# Shaping a nanobody interface against NlpE

The starting design is a 119-residue nanobody directed at the copper resistance protein NlpE from Flavobacteriaceae. It lays CDR3 across a target helix and a neighbouring strand, while CDR1 and CDR2 gather around the turn leading into that strand. All structures and binding effects described here are computed, so they are plausible estimates and not measurements.

Target sequence: MKKILVSALLICGFSSCAQELTCADFKTGEFLIPADSLNAQSFKVTRKDGQQIELDEKGDETLVDIKYKDDCNYILTYNENSKNLDELARYINASGGIRVEVLKIEGDTLTYSGVIENDSLRYEMPGKLVKLK

Starting nanobody: QVKLQESGGGLVQPGESLTLSCAVSVRINEFYVLGWYRQAPGKQREMVASINSDGGTRYLDSVKGRFTVSRDNTKNTVKLQMNSLKPEDTAIYYCNAIDVSNGELNMYWGQGTQVTVSS

Here is the predicted structure of the unmutated complex.
């Protein structure tokens, strides 16, 4: 049993030998937006049923609605019931939300471009979403 | 540390004019949007006027033709010229700025200045 199980684990023990993730694999589950030179802090992200729950490093939650155009293109808007809704979030919602395009997926990491745009500004922010489970 | 400081508020009669000024502690040419919001008692804060980095302006419909937003990059100031003031313009007026720092979109506020137009 253990030796046969070890052989089966060796066949599937490296994720690269099984399959590559697609945009669809990032629509539901648990994820991390890592802190790096582009993001001041990390966020834990849970996606389910067209909603994203963002948890910051202080433990504060923000509710976000997801409207998919397709698996790789979607719009994020802050949910009005979120307890942490601030004036920047309201400004973003009034601009039509954050338009997200998936640029690439490498291993467990999705790289995206988010765009906030209205008549007064256009801001593009790149980012990463790391699949945890 | 970005700091915004408003001045120029006060009590005026209907039809009079006021100029609000906002001193900004950093160079204002780095901001995407600079502008003015107001909040009357019991109401939500609303955008009144804005000016973007290219000089384009936007106005709340009820103030168009009466209010003019401008900026002076040399003095690091944003101004709101308010003409033909009405009692409905009574509010706290806030200077507002939007920039990008540390890869994040940021929104900054002054402490506000009271404008009161007698009824």
């Amino acid at each position: 049993m253990k030796k046969i199980l070890v052989s089966a684990l060796l066949i599937c023990g490296f994720s690269s030998c099984a399959q590559e993730l697609t945009c669809a694999d990032f629509k539901t589950g648990e994820f991390l937006i890592p802190a790096d030179s582009l993001n001041a802090q990390s966020f834990k992200v849970t996606r389910k049923d067209g909603q994203q729950i963002e948890l910051d490093e202080k433990g504060d939650e923000t509710l976000v609605d997801i409207k998919y155009k397709d698996d790789c293109n979607y719009i994020l808007t802050y949910n009005e019931n979120s307890k942490n809704l601030d004036e920047l979030a309201r400004y973003i919602n009034a601009s039509g939300g954050i338009r997200v395009e998936v640029l690439k997926i490498e291993g467990d990491t999705l790289t995206y471009s988010g765009v906030i745009e209205n008549d007064s500004l256009r801001y593009e922010m790149p980012g990463k979403l790391v699949k945890l489970k | 540390q970005v700091k915004l400081q408003e001045s120029g508020g006060g009590l005026v009669q209907p039809g009079e004019s006021l100029t609000l000024s906002c001193a900004v502690s950093v160079r204002i040419n780095e901001f995407y949007v600079l502008g003015w919001y107001r909040q009357a008692p019991g109401k939500q804060r609303e955008m009144v006027a804005s000016i973007n980095s290219d000089g384009g302006t936007r106005y709340l419909d009820s103030v168009k033709g009466r209010f003019t937003v401008s900026r002076d990059n040399t003095k690091n100031t944003v101004k709101l010229q308010m003409n033909s003031l009405k009692p409905e313009d009574t509010a706290i007026y806030y200077c507002n700025a939007i920039d990008v720092s540390n890869g994040e979109l940021n929104m900054y506020w002054g402490q506000g200045t009271q404008v009161t137009v007698s009824s």

Numbering runs sequentially along each chain, without an antibody scheme. Binder Ile98, Leu105, Met107 and Trp109 cover the helix at target Glu87, Leu88 and Tyr91. Binder Val100, Gly103 and Leu105 meet target Tyr123, while binder Tyr32, Val33, Asn52 and Arg58 engage the stretch from target Asp119 to Leu121. Each design modifies the best one so far, called the working design, and its substitutions are retained only if predicted binding improves.

## V100L

Binder Val100, which rests against target Tyr123, is lengthened to leucine. Predicted affinity falls. Leucine meets the same ring without finding another partner, so its extra bulk probably fits less comfortably.

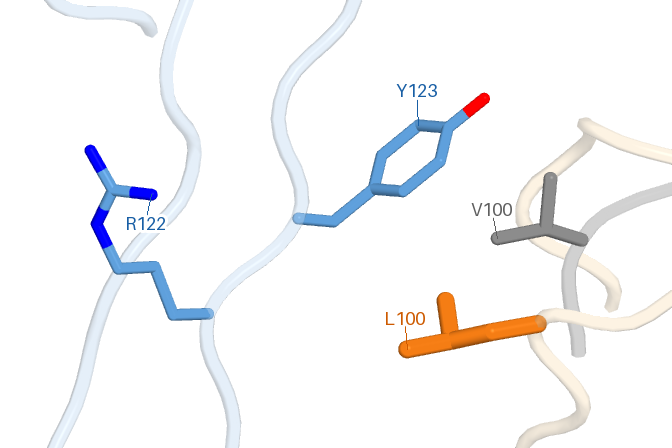
V100L beside target Arg122 and Tyr123, with the old side chain gray, the new one orange and target residues blue. These views use one predicted model apiece and draw its polar contacts as dashes; the description keeps to bonds found in a majority of the models.

## N102F+L105Y

Aromatic residues replace CDR3 Asn102, which has no consistent partner, and Leu105, which contacts target Leu88 and Tyr123. Predicted binding is greatly reduced. The nanobody can no longer be placed reliably, and neither substitution can be blamed separately.

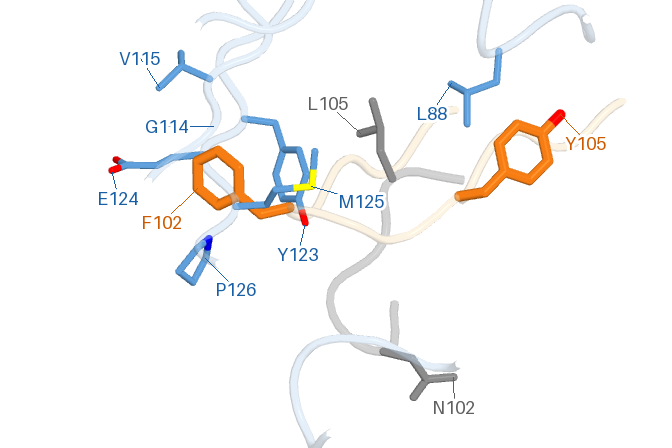
N102F+L105Y superimposed on the earlier pose, with target Leu88, Tyr123 and Met125.

## Y32S+I98F

CDR1 Tyr32, against target Leu121, becomes serine, and CDR3 Ile98, against target Tyr91 and Leu121, becomes phenylalanine. Predicted affinity falls sharply. No dependable binding arrangement emerges; lost packing at one position or crowding at the other could be responsible.

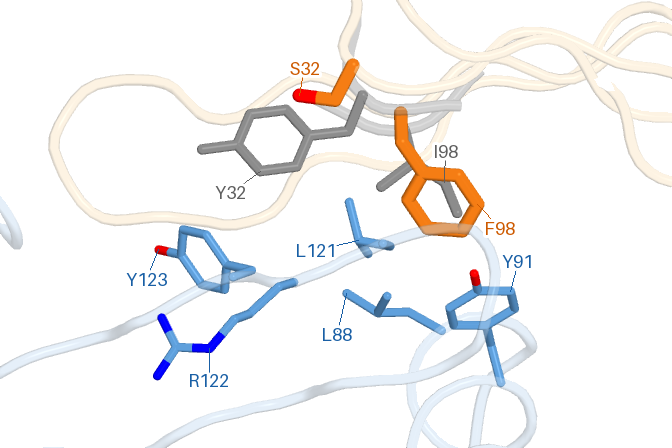
Y32S+I98F near target Leu88, Tyr91 and Leu121.

## E104Q

CDR3 Glu104, which only grazes target Tyr123, is exchanged for its neutral amide counterpart. Predicted affinity rises, and this becomes the working design. Gln104 forms a hydrogen bond with target Asn39. The amide may suit this site because it can donate as well as accept hydrogen bonds, and carries no charge.

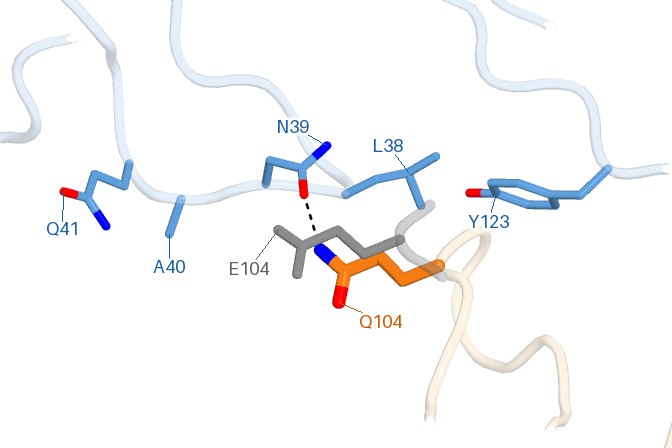
E104Q with target Leu38, Asn39 and Tyr123.

## V33T+N102M

Threonine replaces CDR1 Val33, which lies against target Ser120 and Leu121, and methionine replaces binder Asn102, now just within reach of target Leu38. Predicted binding is reduced. Met102 stays peripheral, while Thr33 only brushes target Tyr91, Ser120 and Leu121. Looser packing at position 33 is a plausible cause, although the substitutions are not separated.

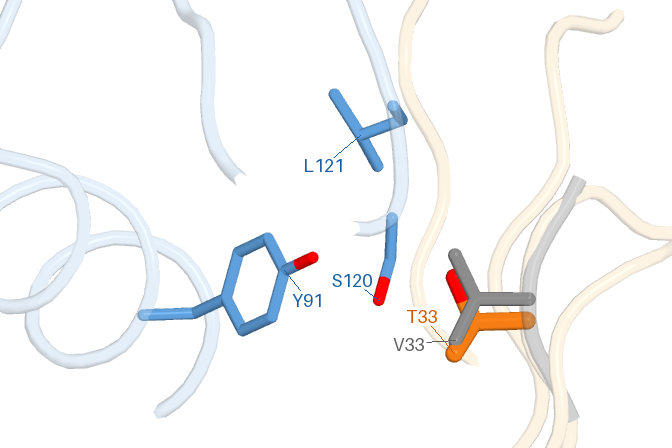
V33T facing target Tyr91, Ser120 and Leu121.

## D54E+G56N

CDR2 Asp54 and Gly56, neither in sustained contact with NlpE, become glutamate and asparagine. Predicted binding is improved, and both substitutions join the working design. The new residues also lack steady partners, so the contacts do not explain the gain.

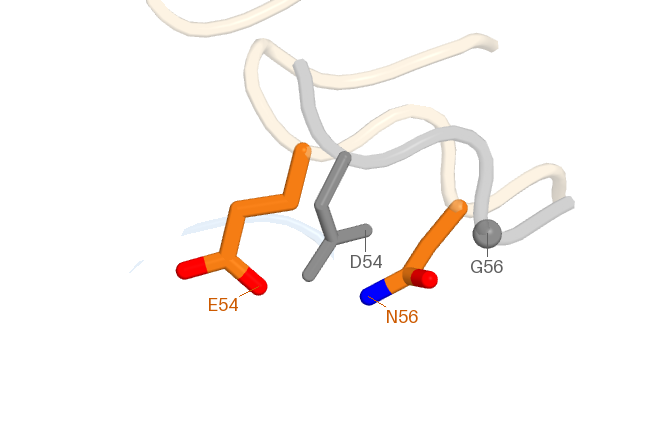
D54E+G56N, with no target residue near enough to be drawn.

## V33T+I98Y

Binder Val33, on target Ser120 and Leu121, again becomes threonine, while binder Ile98, on target Tyr91, becomes tyrosine. Predicted affinity falls steeply, and the nanobody's placement is uncertain. Both designs with an aromatic residue at position 98 behave this way, suggesting limited room beside the helix, though each includes a second substitution.

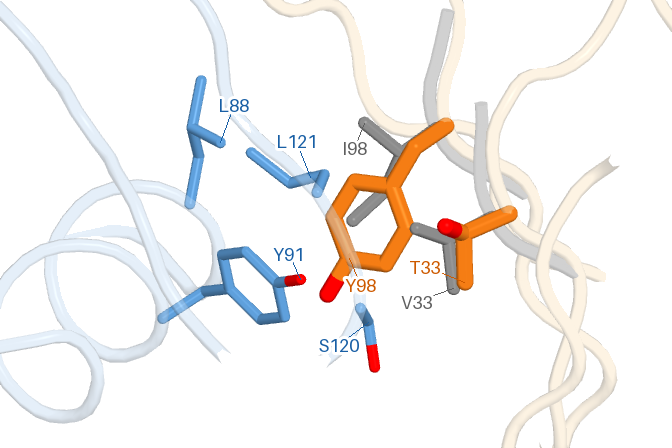
V33T+I98Y overlaid on the earlier pose, with target Tyr91, Ser120 and Leu121.

## R58Y

CDR2 Arg58 lies against target Asp119 and forms a salt bridge with it. With tyrosine in its place, predicted binding is reduced. The ring merely skims target Ser120, and probably lacks the reach and charge that let arginine engage this acidic turn.

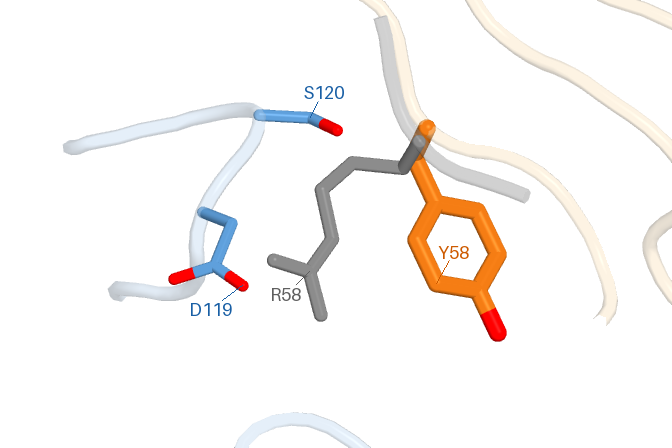
R58Y next to target Asp119 and Ser120.

## R58M+L105M

Methionine replaces both binder Arg58, the partner of target Asp119, and binder Leu105, now touching target Leu88, Ile116 and Tyr123. A large fall in predicted affinity follows. Met58 reaches target Asp119 and Ser120 but cannot form a salt bridge, while Met105 keeps Leu88 and Tyr123 but loses Ile116. Either loss may contribute.

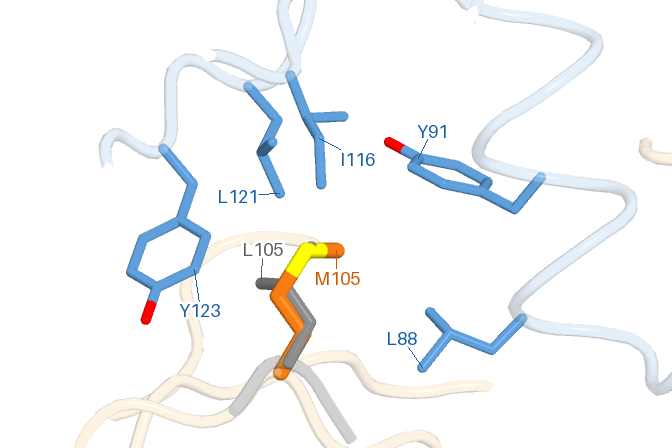
L105M among target Leu88, Ile116 and Tyr123.

## V33G+N52A

Binder Val33, against target Ser120 and Leu121, becomes glycine. CDR2 Asn52, which touches Ser120 and hydrogen-bonds to its backbone, becomes alanine. Predicted binding is severely reduced, with no trustworthy pose. Trimming both side chains probably removes much of the support for the target turn.

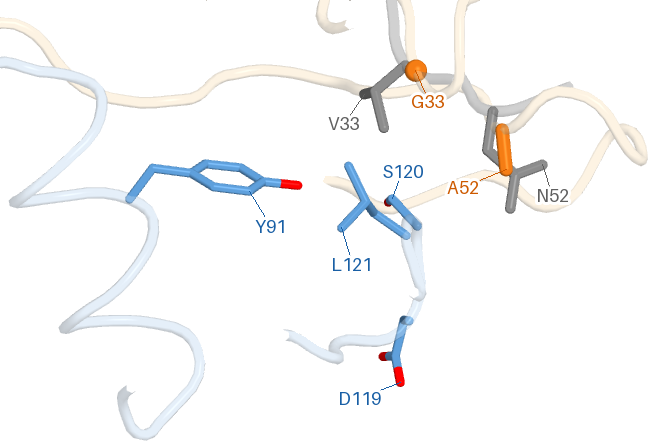
V33G+N52A around target Asp119, Ser120 and Leu121.

## L105F

Binder Leu105, seated among target Leu88, Ile116 and Tyr123, is enlarged to phenylalanine. Predicted affinity falls. The ring keeps those partners and also reaches target Tyr91, Ile92 and Leu121. Wider contact need not mean better fit, and this hydrophobic patch may favor the branched shape of leucine.

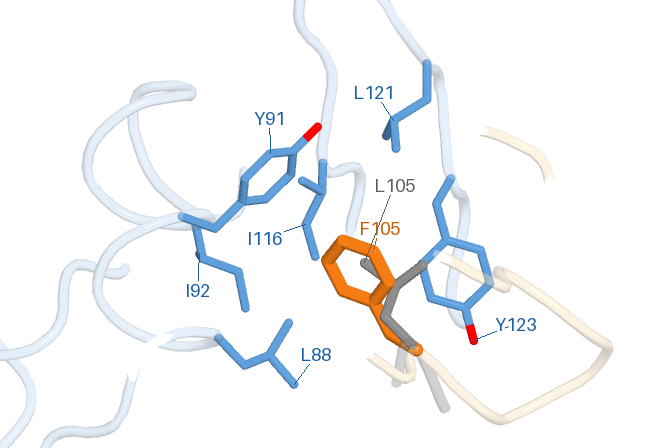
L105F amid target Leu88, Tyr91, Ile92, Ile116, Leu121 and Tyr123.

## N52S+G103P

Serine replaces binder Asn52, which hydrogen-bonds to the backbone of target Ser120, and proline replaces CDR3 Gly103, whose backbone bonds to target Tyr123. Predicted binding is reduced. Pro103 preserves its bond and touches target Leu38, and binder Leu105 gains a backbone bond to Tyr123. Ser52 still touches Ser120 but loses the hydrogen bond. That loss, or strain from proline, may outweigh the additions.

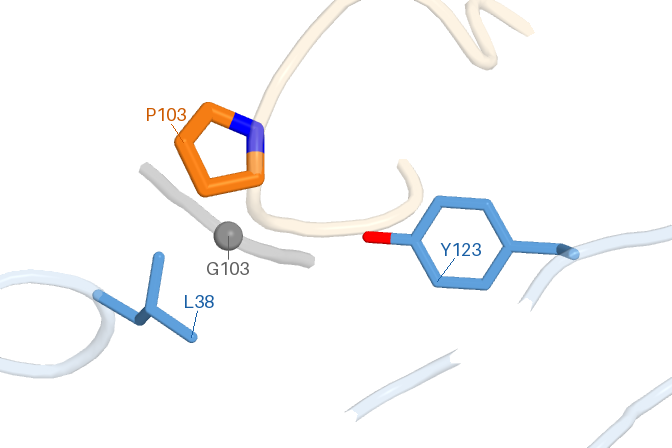
G103P with target Leu38 and Tyr123.

## V33P

Proline takes the place of binder Val33 against target Ser120 and Leu121. Predicted affinity falls. Both contacts persist, but the hydrogen bond from binder Asn52 moves from the backbone of target Ser120 to that of Asp119. The rigid ring may alter how the turn is seated.

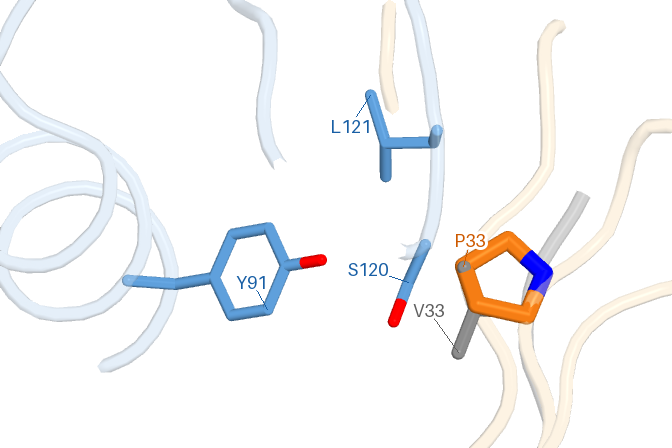
V33P alongside target Tyr91, Ser120 and Leu121.

## S50D+V100T

CDR2 Ser50, in marginal contact with target Ser120, becomes aspartate, and binder Val100, on target Tyr123, becomes threonine. Predicted affinity rises, and the working design takes both substitutions. Asp50 hydrogen-bonds to Ser120, while Thr100, shaped much like valine, stays on Tyr123. Binder Arg58 adds contacts with target Asn118 and Ser120, including a hydrogen bond to the latter. This richer polar network may explain the gain, though neither substitution is tested alone.

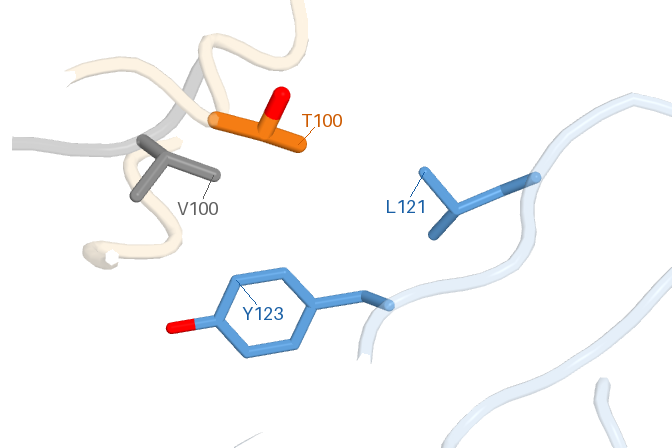
V100T beside target Leu121 and Tyr123.

## D50Y+N56D

Binder Asp50, hydrogen-bonded to target Ser120, becomes tyrosine, and binder Asn56, at the fringe of target Asp119 and Ser120, becomes aspartate. Predicted binding is strongly reduced. Tyr50 lies against target Tyr91 and Ser120 without the hydrogen bond, and Asp56 remains marginal. Binder Arg58 loses its packing against Asn118 and Asp119 and its bond to Ser120. The ring may disrupt the network, and Asp56 may also repel Asp119.

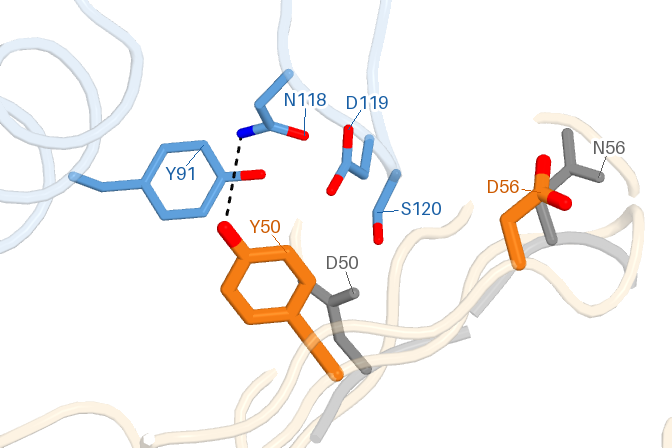
D50Y+N56D with target Tyr91, Asn118, Asp119 and Ser120.

## D50W+G103L

Tryptophan replaces binder Asp50, bonded to target Ser120, and leucine replaces binder Gly103, bonded through its backbone to target Tyr123. Predicted affinity falls a long way. The complex has no reliable geometry, perhaps because one or both sites cannot accommodate the bulk.

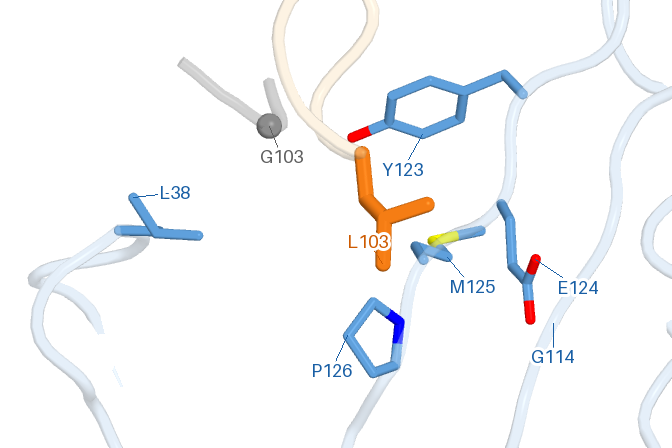
G103L placed on the earlier pose, near target Leu38, Tyr123 and Met125.

## The resulting design

The best design overall is E104Q+D54E+G56N+S50D+V100T. Its predicted binding is greatly improved over the start, and its interface is modelled with confidence.

Final nanobody: QVKLQESGGGLVQPGESLTLSCAVSVRINEFYVLGWYRQAPGKQREMVADINSEGNTRYLDSVKGRFTVSRDNTKNTVKLQMNSLKPEDTAIYYCNAIDTSNGQLNMYWGQGTQVTVSS

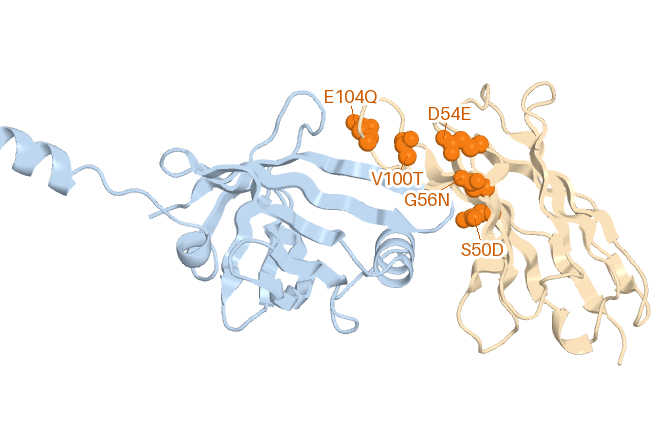
The final complex, with NlpE pale blue, the nanobody pale orange and side chains that differ from the start as orange spheres.

## What NlpE wants from a binder

On the helix and adjacent strand, the predictions favor moderately sized aliphatic side chains: binder Ile98 on target Tyr91, and binder Leu105 on target Leu88 and Tyr123. Binder Met107 and Trp109 also cover the helix, although alternatives are untested. Beside target Tyr123, the favored CDR3 has a small β-branched residue at 100, glycine's backbone hydrogen bond at 103 and a neutral amide at 104, which in the final model bonds to the backbone of target Leu38.

At the Asp119–Ser120 turn, the predictions favor polar partners. Binder Asp50, Asn52 and Arg58 all hydrogen-bond to target Ser120, with binder Val33 packed alongside against Ser120 and Leu121.

Designs that strip away these polar groups, replace Val33 or introduce aromatic rings at binder positions 50, 58, 98 or 105 all have lower predicted affinity, though much of that evidence comes from paired substitutions. Overall, the predictions favor close fit and well-placed hydrogen bonds over added bulk.